The target is a peptidase M15A C-terminal domain-containing protein from unclassified Candidatus Hydrogenedentes.

Target sequence: MAVVKNRNNVVLHTKVDGVLYGNFKLREFENAEGLAMVHPTLLEGLERTRRDLGAYYGKTVYVIITSAVRTEQDNERLAKQLGWTEDGGLVSRGSYHLNRFGGIAVDLIAKEAETGRVVAQKTVGKICRRYFDWVKDDYADGHVHVDNRFRGQQ

Starting minibinder sequence: QLFLYYAQFFDEDGKNEYNESVDDKVADAFLEADTAEEFMEKVQELFDAGEGDFANYTPDIDYDEDTGVVFIDAYKK

Folding the sequences together gives this model.
């Protein structure tokens, strides 16, 4: 019998300062093609961010992944819709979301667990800057982009 | 060494099941290990010793060096 492994439902475990964390499942990073890639530095940064958001608001805050790994094909498809950056568009040929970088970038939002209220983009970005190499927090749709473009390529 | 892991357990029908005692001991090994290699060795030793519910599974332990992920897939015998 061939067993289909459902790795995308599993909890990703990391440790931060000797404490075990497991607030993210692999499928939260899955793209439309079923690919999920999560570099350890990305996971560590996300767990630290979630912890600090919770401390900042004095209540549980969920970090919700809205975009993660992207294939070259997906990136080209997006560029047809939004244009390449060299042509004045929004899509970079060197996007850190690309799978060749090993899962070091995500777009995210944060929500209060109890109410579902979306937490301010700028507050999320400020906290993310503690733990990621690059943060962009000025998107019109309110998401925050984070990546580990330096530490994640060592 | 920075790395992460996941562990899955499968029953005789290949469906996911939860095994708290095995899961807890794997987590203990993770907290004690300094490298992915050390972690994998500790987990393999647990299955080789076969104490408690570890005896019920055949492990598949691997490390994806490109992503820094250790995965543990344990199949019910």
């Amino acid at each position: 019998m061939a067993v289909v492994k459902n790795r995308n439902n599993v909890v990703l475990h990391t440790k931060v300062d000797g404490v075990l964390y497991g607030n993210f499942k692999l499928r939260e990073f899955e793209n439309a093609e079923g690919l999920a890639m999560v570099h350890p530095t990305l996971l560590e940064g996300l767990e630290r961010t979630r912890r600090d958001l919770g401390a900042y608001y004095g209540k549980t805050v969920y970090v919700i992944i809205t975009s993660a790994v992207r294939t070259e094909q997906d990136n080209e498809r997006l560029a047809k819709q939004l244009g390449w950056t060299e042509d004045g568009g929004l899509v970079s040929r060197g996007s850190y979301h690309l799978n060749r970088f090993g899962g070091i970038a995500v777009d995210l939002i944060a929500k209060e667990a109890e109410t579902g209220r979306v937490v301010a983009q700028k507050t999320v970005g400020k906290i993310c800057r503690r733990y990621f190499d690059w943060v962009k927090d000025d998107y019109a749709d309110g998401h925050v982009h984070v990546d580990n473009r330096f530490r994640g390529q060592q | 060494q920075l790395f992460l892991y996941y562990a899955q357990f499968f029953d005789e029908d290949g469906k996911n099941e939860y095994n708290e005692s095995v899961d807890d001991k794997v987590a203990d090994a993770f907290l004690e290990a300094d490298t992915a290699e050390e972690f994998m060795e500790k987990v393999q030793e647990l299955f080789d010793a076969g104490e408690g519910d570890f005896a019920n599974y055949t492990p598949d332990i691997d490390y994806d060096e490109d992503t820094g992920v250790v995965f543990i897939d344990a199949y019910k015998k």

All structures and outcomes here come from computed predictions, not from measurements of shape or affinity.

What happens with Leu2Phe, in the loop that begins the binder?

Prediction: The swap is predicted to diminish binding relative to the template, meaning the best design so far, here the starting sequence. Leu2 rests against target Pro40 and Thr41, whereas the mutant cannot be placed reliably on the target. A rigid aromatic ring may fit this spot less well than leucine.

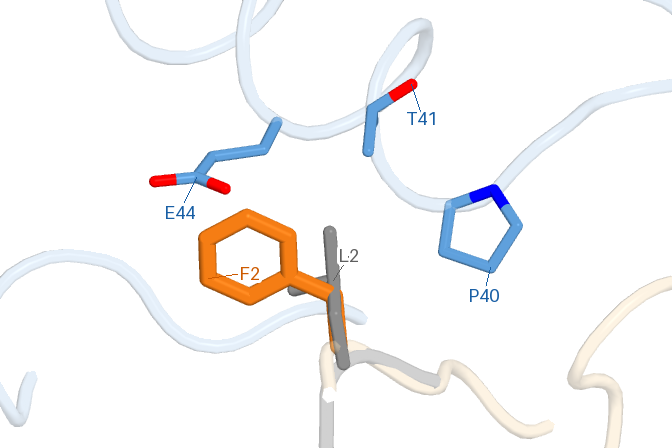
Leu2Phe, with the old side chain in gray, the new one in orange, and target Pro40, Thr41 and Glu44 in blue. Each close-up shows one of several predicted models, with close polar atoms joined by dashes; some don't hold up in repeat predictions, and the text doesn't count them.

How does Tyr5Lys, in the binder's first strand, affect the complex?

Prediction: It is predicted to destabilize the complex severely. Tyr5 forms a backbone-to-backbone hydrogen bond with target His13 and also packs against it, while the mutant has no dependable binding position. Lysine keeps the same backbone groups, so losing the ring or adding a charge is the likelier cause.

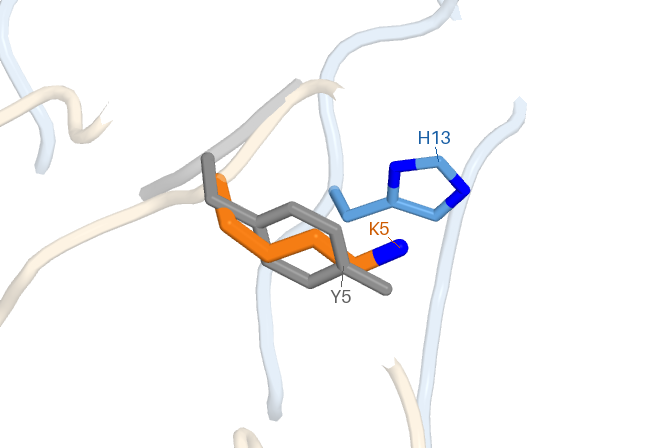
Tyr5Lys overlaid on the template's pose, beside target His13.

What comes of pairing Phe3Trp in the first strand with Asp73Tyr in the third?

Prediction: The predicted effect is negative. Phe3 only grazes target Thr14 and Pro40, while Asp73 forms a salt bridge with target Arg7. Tyrosine cannot supply that negative charge, but the mutant's placement is uncertain and either swap could be responsible.

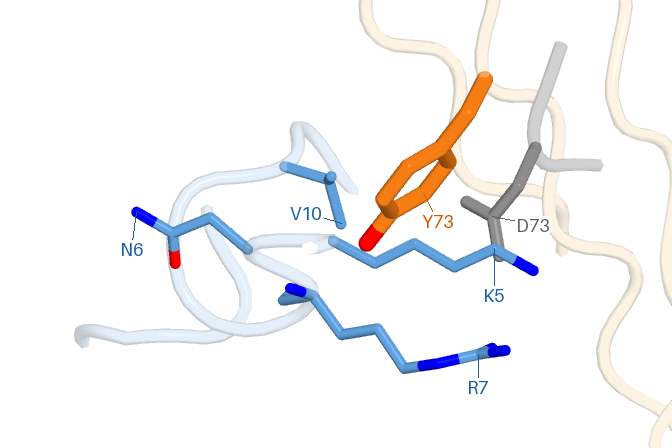
Asp73Tyr with target Lys5, Asn6, Arg7 and Val10.

What does Phe30Gln do in the binder's first helix?

Prediction: Predicted binding is greatly reduced. Phe30 lies against target His13, Thr14, Lys15 and Leu20, and its backbone hydrogen bonds to Lys15. No convincing complex emerges with glutamine, whose polar amide is probably a poor substitute for a broad, nonpolar ring.

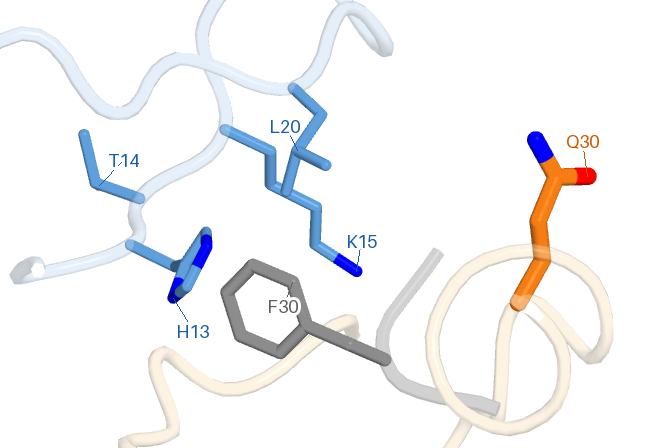
Phe30Gln overlaid on the template's pose, with target His13, Thr14, Lys15 and Leu20.

How does a mutant fare with Tyr5His in the first strand, Leu31Glu in the first helix and Asp60Gln in the second strand?

Prediction: The trio is predicted to diminish binding sharply. In the template, Tyr5 engages target His13, Leu31 leans on target Lys15 and Leu20, and Asp60 has no lasting contact. The mutant's position is unresolved. A smaller ring and a new charge plausibly weaken the packing, though the three effects cannot be separated.

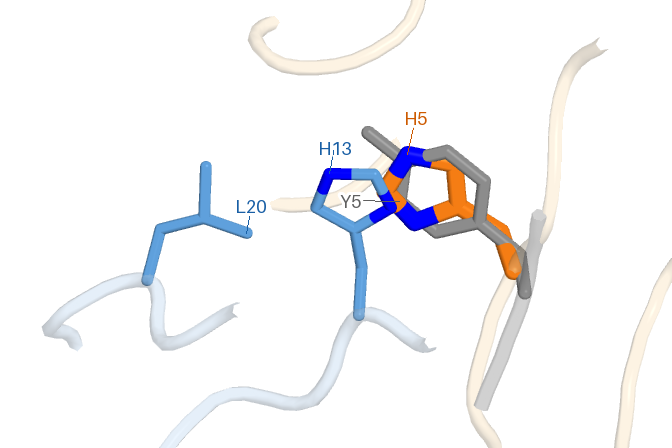
Tyr5His on the template's pose, with target His13 and Leu20.

Does Gln8Tyr, in the first strand, make a difference?

Prediction: Predicted binding is essentially unchanged, and the template keeps Gln8. Glutamine touches target Val10; tyrosine retains that contact and also reaches target Arg7. An added contact does not necessarily make a better design.

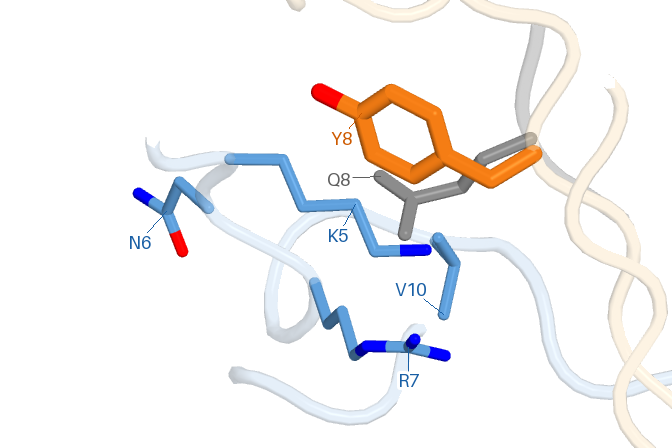
Gln8Tyr with target Lys5, Asn6, Arg7 and Val10.

What follows from Gly14Leu, in a binder loop?

Prediction: This swap is predicted to destabilize the complex. Gly14 has no persistent contact with the target, so lost contacts do not explain why the mutant lacks a reliable placement. Glycine permits backbone angles that leucine disfavors, and the loop may depend on them.

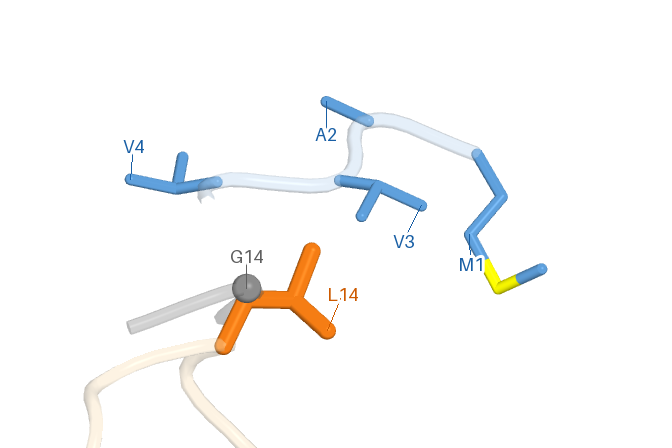
Gly14Leu with target Met1, Ala2, Val3 and Val4.

How does the complex respond to Phe30Ser in the first helix?

Prediction: The predicted effect is strongly negative. Serine is much smaller than the ring that covers target His13, Thr14, Lys15 and Leu20, and the mutant finds no clear binding position. As with glutamine, the loss of nonpolar surface is a likely reason.

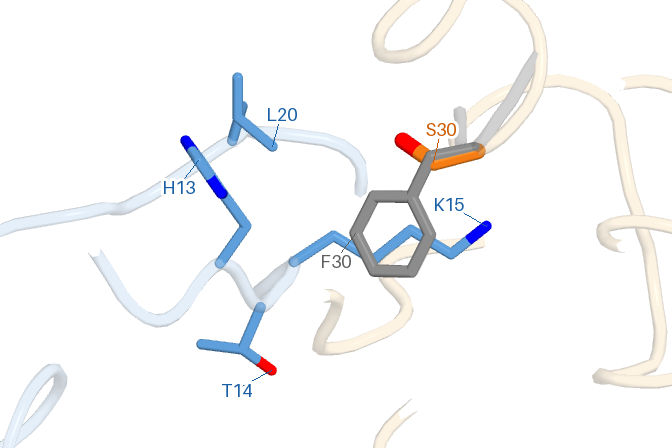
Phe30Ser on the template's pose, with target His13, Thr14, Lys15 and Leu20.

What if Leu2Ile in the opening loop accompanies Gln8Phe in the first strand?

Prediction: Predicted binding is reduced by a wide margin. Leu2 meets target Pro40 and Thr41, and Gln8 meets target Val10, but the mutant's contacts are too uncertain to describe. Tolerance of tyrosine at position 8 casts some suspicion on isoleucine, which branches closer to the backbone than leucine, although neither swap is tested alone.

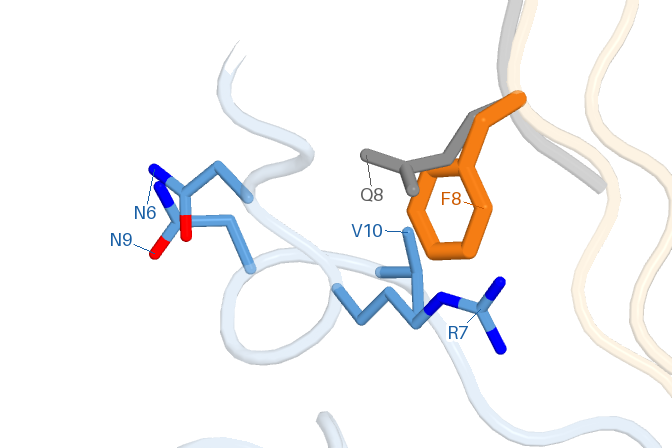
Gln8Phe on the template's pose, with target Asn6, Arg7, Asn9 and Val10.

What is the effect of Leu31Glu in the first helix together with Tyr75Ile in the third strand?

Prediction: The pair is predicted to diminish binding. Leu31 packs against target Lys15 and Leu20, while Tyr75 makes no regular contact. Glutamate could in principle pair with the lysine, yet no trustworthy arrangement appears. The site may prefer nonpolar contact with lysine's carbon chain, though Tyr75Ile could also contribute.

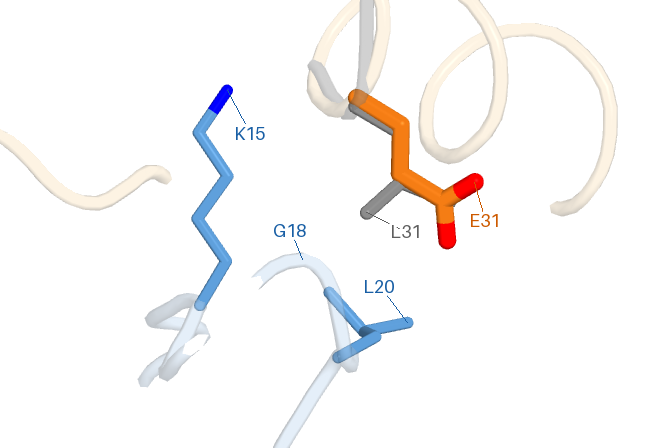
Leu31Glu on the template's pose, with target Lys15, Gly18 and Leu20.

What does Phe71His do in the third strand?

Prediction: It is predicted to boost binding, and this mutant becomes the template. Phe71 lies against target Arg7, whereas His71 has no sustained target contact. The salt bridge from binder Asp73 to Arg7 also lapses, so these contacts do not explain the gain. A smaller, more polar ring may simply suit this position.

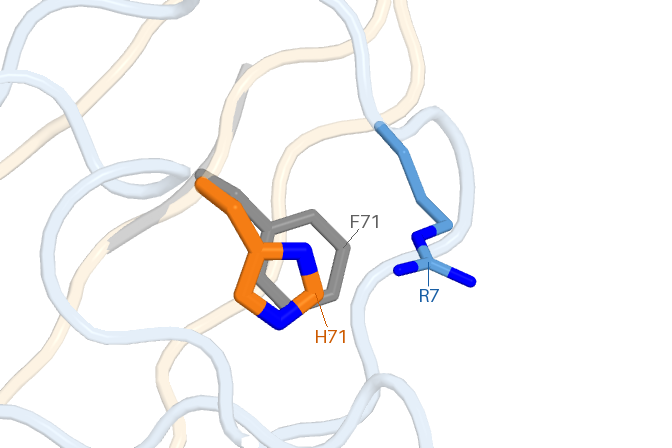
Phe71His beside target Arg7.

How does Asp73Gln, two residues along the same strand, perform?

Prediction: Predicted binding is improved, so Gln73 joins His71 in the template. In this background, neither aspartate nor glutamine holds a steady contact with the target. The swap removes a negative charge while staying polar, but no direct interaction accounts for the benefit.

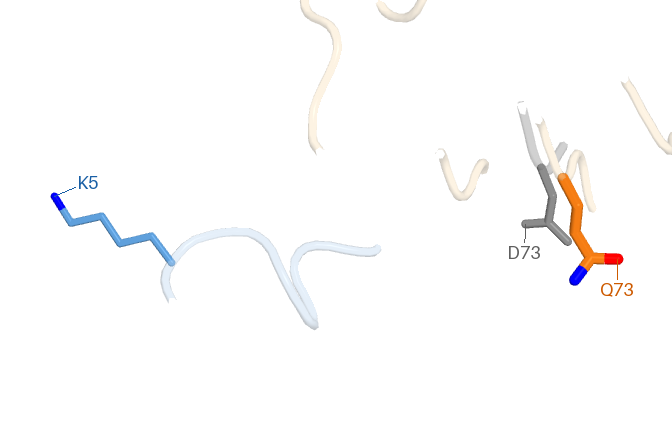
Asp73Gln with target Lys5.

What happens when the first helix carries Phe30Tyr?

Prediction: The swap is predicted to destabilize the complex greatly. Tyrosine adds only a hydroxyl to the ring that sits against target His13, Thr14, Lys15 and Leu20, yet the mutant has no well-defined placement. The hydroxyl may be crowded or buried without a partner. Together with glutamine and serine, this suggests a site that needs a fully nonpolar side chain of phenylalanine's size.

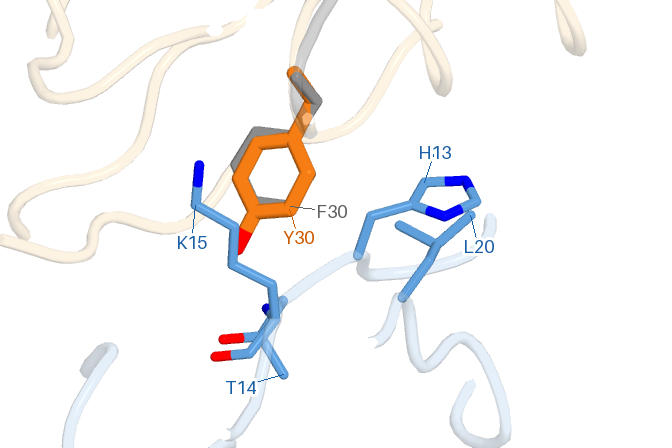
Phe30Tyr on the template's pose, with target His13, Thr14, Lys15 and Leu20.

With Gln73 in place, what does His71Phe do in the third strand?

Prediction: The predicted effect is negative, and His71 stays. Unlike histidine, the restored phenylalanine makes steady contacts, here with target Ala2 and Val4. The binder shifts, and its Tyr6 also picks up target Val4. These new contacts belong to an arrangement that is less favorable overall, for reasons they do not reveal.

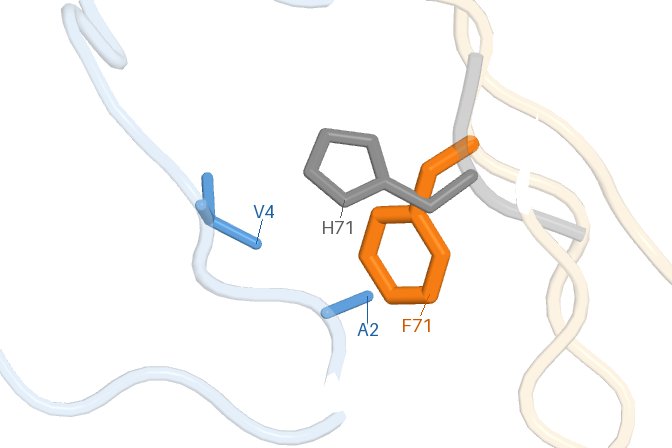
His71Phe with target Ala2 and Val4.

What results from Leu4Met in the first strand plus Gln73Asp and Tyr75Ser in the third?

Prediction: The combination is predicted to stabilize the complex, and all three swaps enter the template. Met4 keeps leucine's contacts with target Val38, Pro40 and Leu43 and adds His39. Asp73 regains the salt bridge to target Arg7, while position 75 has no consistent contact before or after. As the binder repositions, its Tyr6 gains a hydrogen bond to Arg7 and leaves target Leu12 and Leu26. Methionine's flexible reach and the charge pair may both help, but no single swap can take the credit.

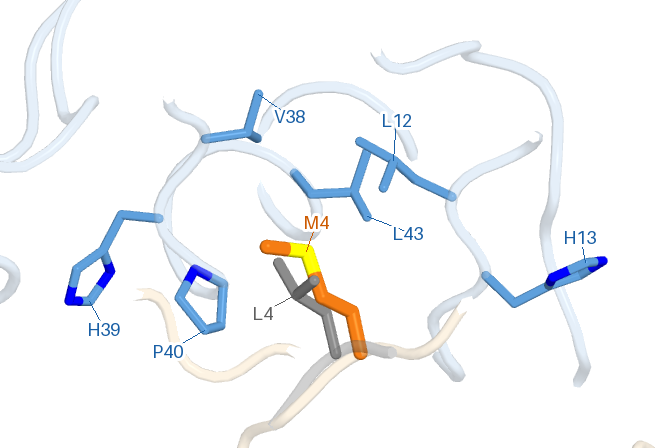
Leu4Met with target Leu12, His13, Val38, His39, Pro40 and Leu43.

How do Glu12Val in a loop, Leu31Phe in the first helix and Asp73Gln in the third strand act together?

Prediction: They are predicted to diminish binding steeply. Glu12 has no stable target contact, but Leu31 packs against target Lys15 and Leu20, and Asp73 now pairs with target Arg7. The mutant cannot be positioned with confidence. Extra bulk at position 31 or loss of the salt bridge could matter; Asp73Gln's earlier benefit comes in a template with no such bridge to lose.

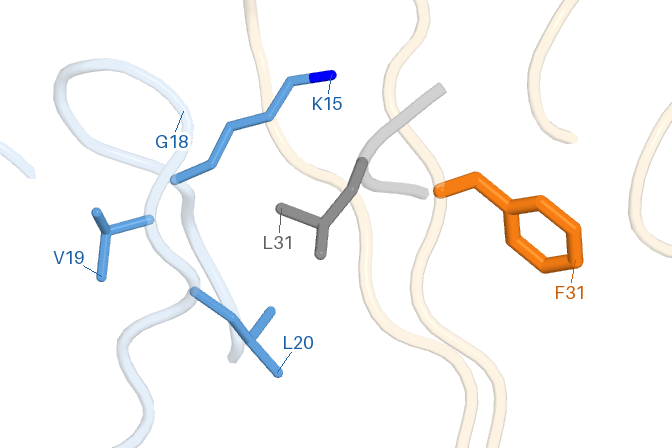
Leu31Phe on the template's pose, with target Lys15, Gly18, Val19 and Leu20.

What about Ala33Ser, in the loop after the first helix, with Gly68Met in the third strand?

Prediction: The predicted effect is positive, and the template takes both swaps. Ser33 preserves alanine's backbone hydrogen bond to target Lys15. Gly68 only brushes target Pro40, whereas Met68 packs against it. Added nonpolar contact with the proline ring is a plausible explanation, although serine's contribution is not isolated.

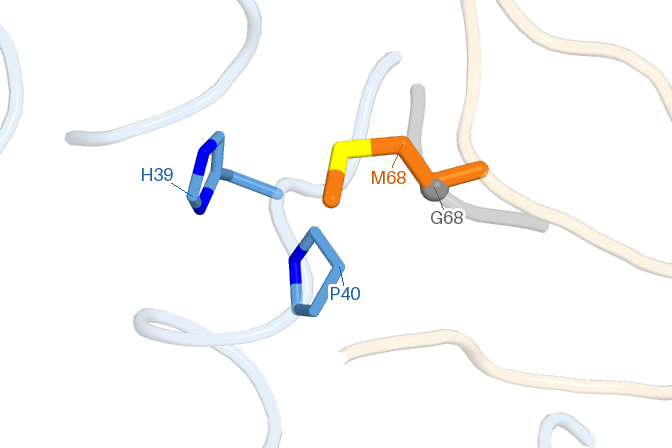
Gly68Met with target His39 and Pro40.

How does the third-strand swap His71Phe behave alongside Met68 and Asp73?

Prediction: Predicted binding is reduced, so the template retains histidine. Neither residue maintains a target contact here, leaving the difference unexplained. Histidine is favored in all three backgrounds compared, whatever phenylalanine touches, which suggests an indirect effect.

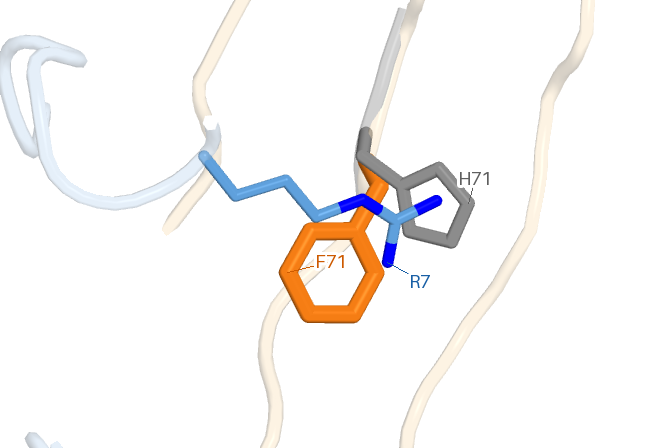
His71Phe with target Arg7.

The best design overall carries Leu4Met, Ala33Ser, Gly68Met, Phe71His and Tyr75Ser. Its predicted binding is greatly improved over the start, and its interface is modelled with confidence.

Final sequence: QLFMYYAQFFDEDGKNEYNESVDDKVADAFLESDTAEEFMEKVQELFDAGEGDFANYTPDIDYDEDTMVVHIDASKK

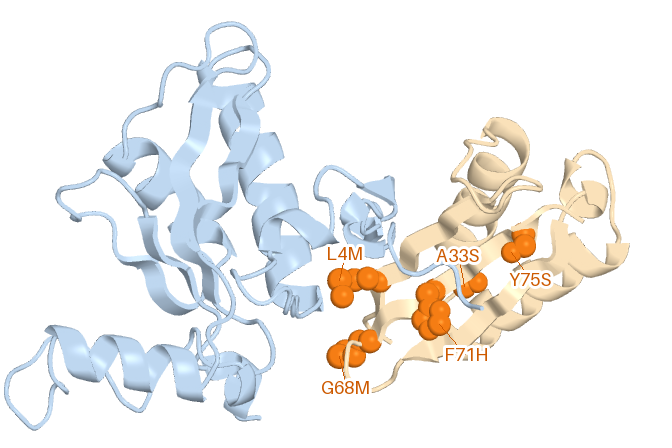
The whole final complex, with the target in pale blue, the binder in pale orange and side chains that differ from the start as orange spheres.

The predictions favor a binder that covers target His13, Thr14, Lys15 and Leu20 with well-fitted aromatic and aliphatic side chains. The clearest preferences are phenylalanine at binder position 30 and tyrosine at 5, supported by backbone hydrogen bonds from positions 5, 30 and 33. Leucine appears to suit position 31, although its replacements all come with other swaps.

Around target Pro40, the favored binder residues are nonpolar and flexible: Leu2, Met4 and Met68, with both methionines supported only as parts of combinations. Binder Tyr6 and Gln8 against target Val10, and binder Phe10 against target Val3, complete the interface. Position 71 prefers histidine to phenylalanine. Position 73 seems to depend on its background, and its salt bridge is not among the final contacts.

The predictions argue against polar replacements for Phe30, even tyrosine, and against lysine at position 5, phenylalanine at 2 and leucine in place of Gly14. They also caution against judging a swap by its contacts alone, since new ones can leave predicted binding unchanged or reduced.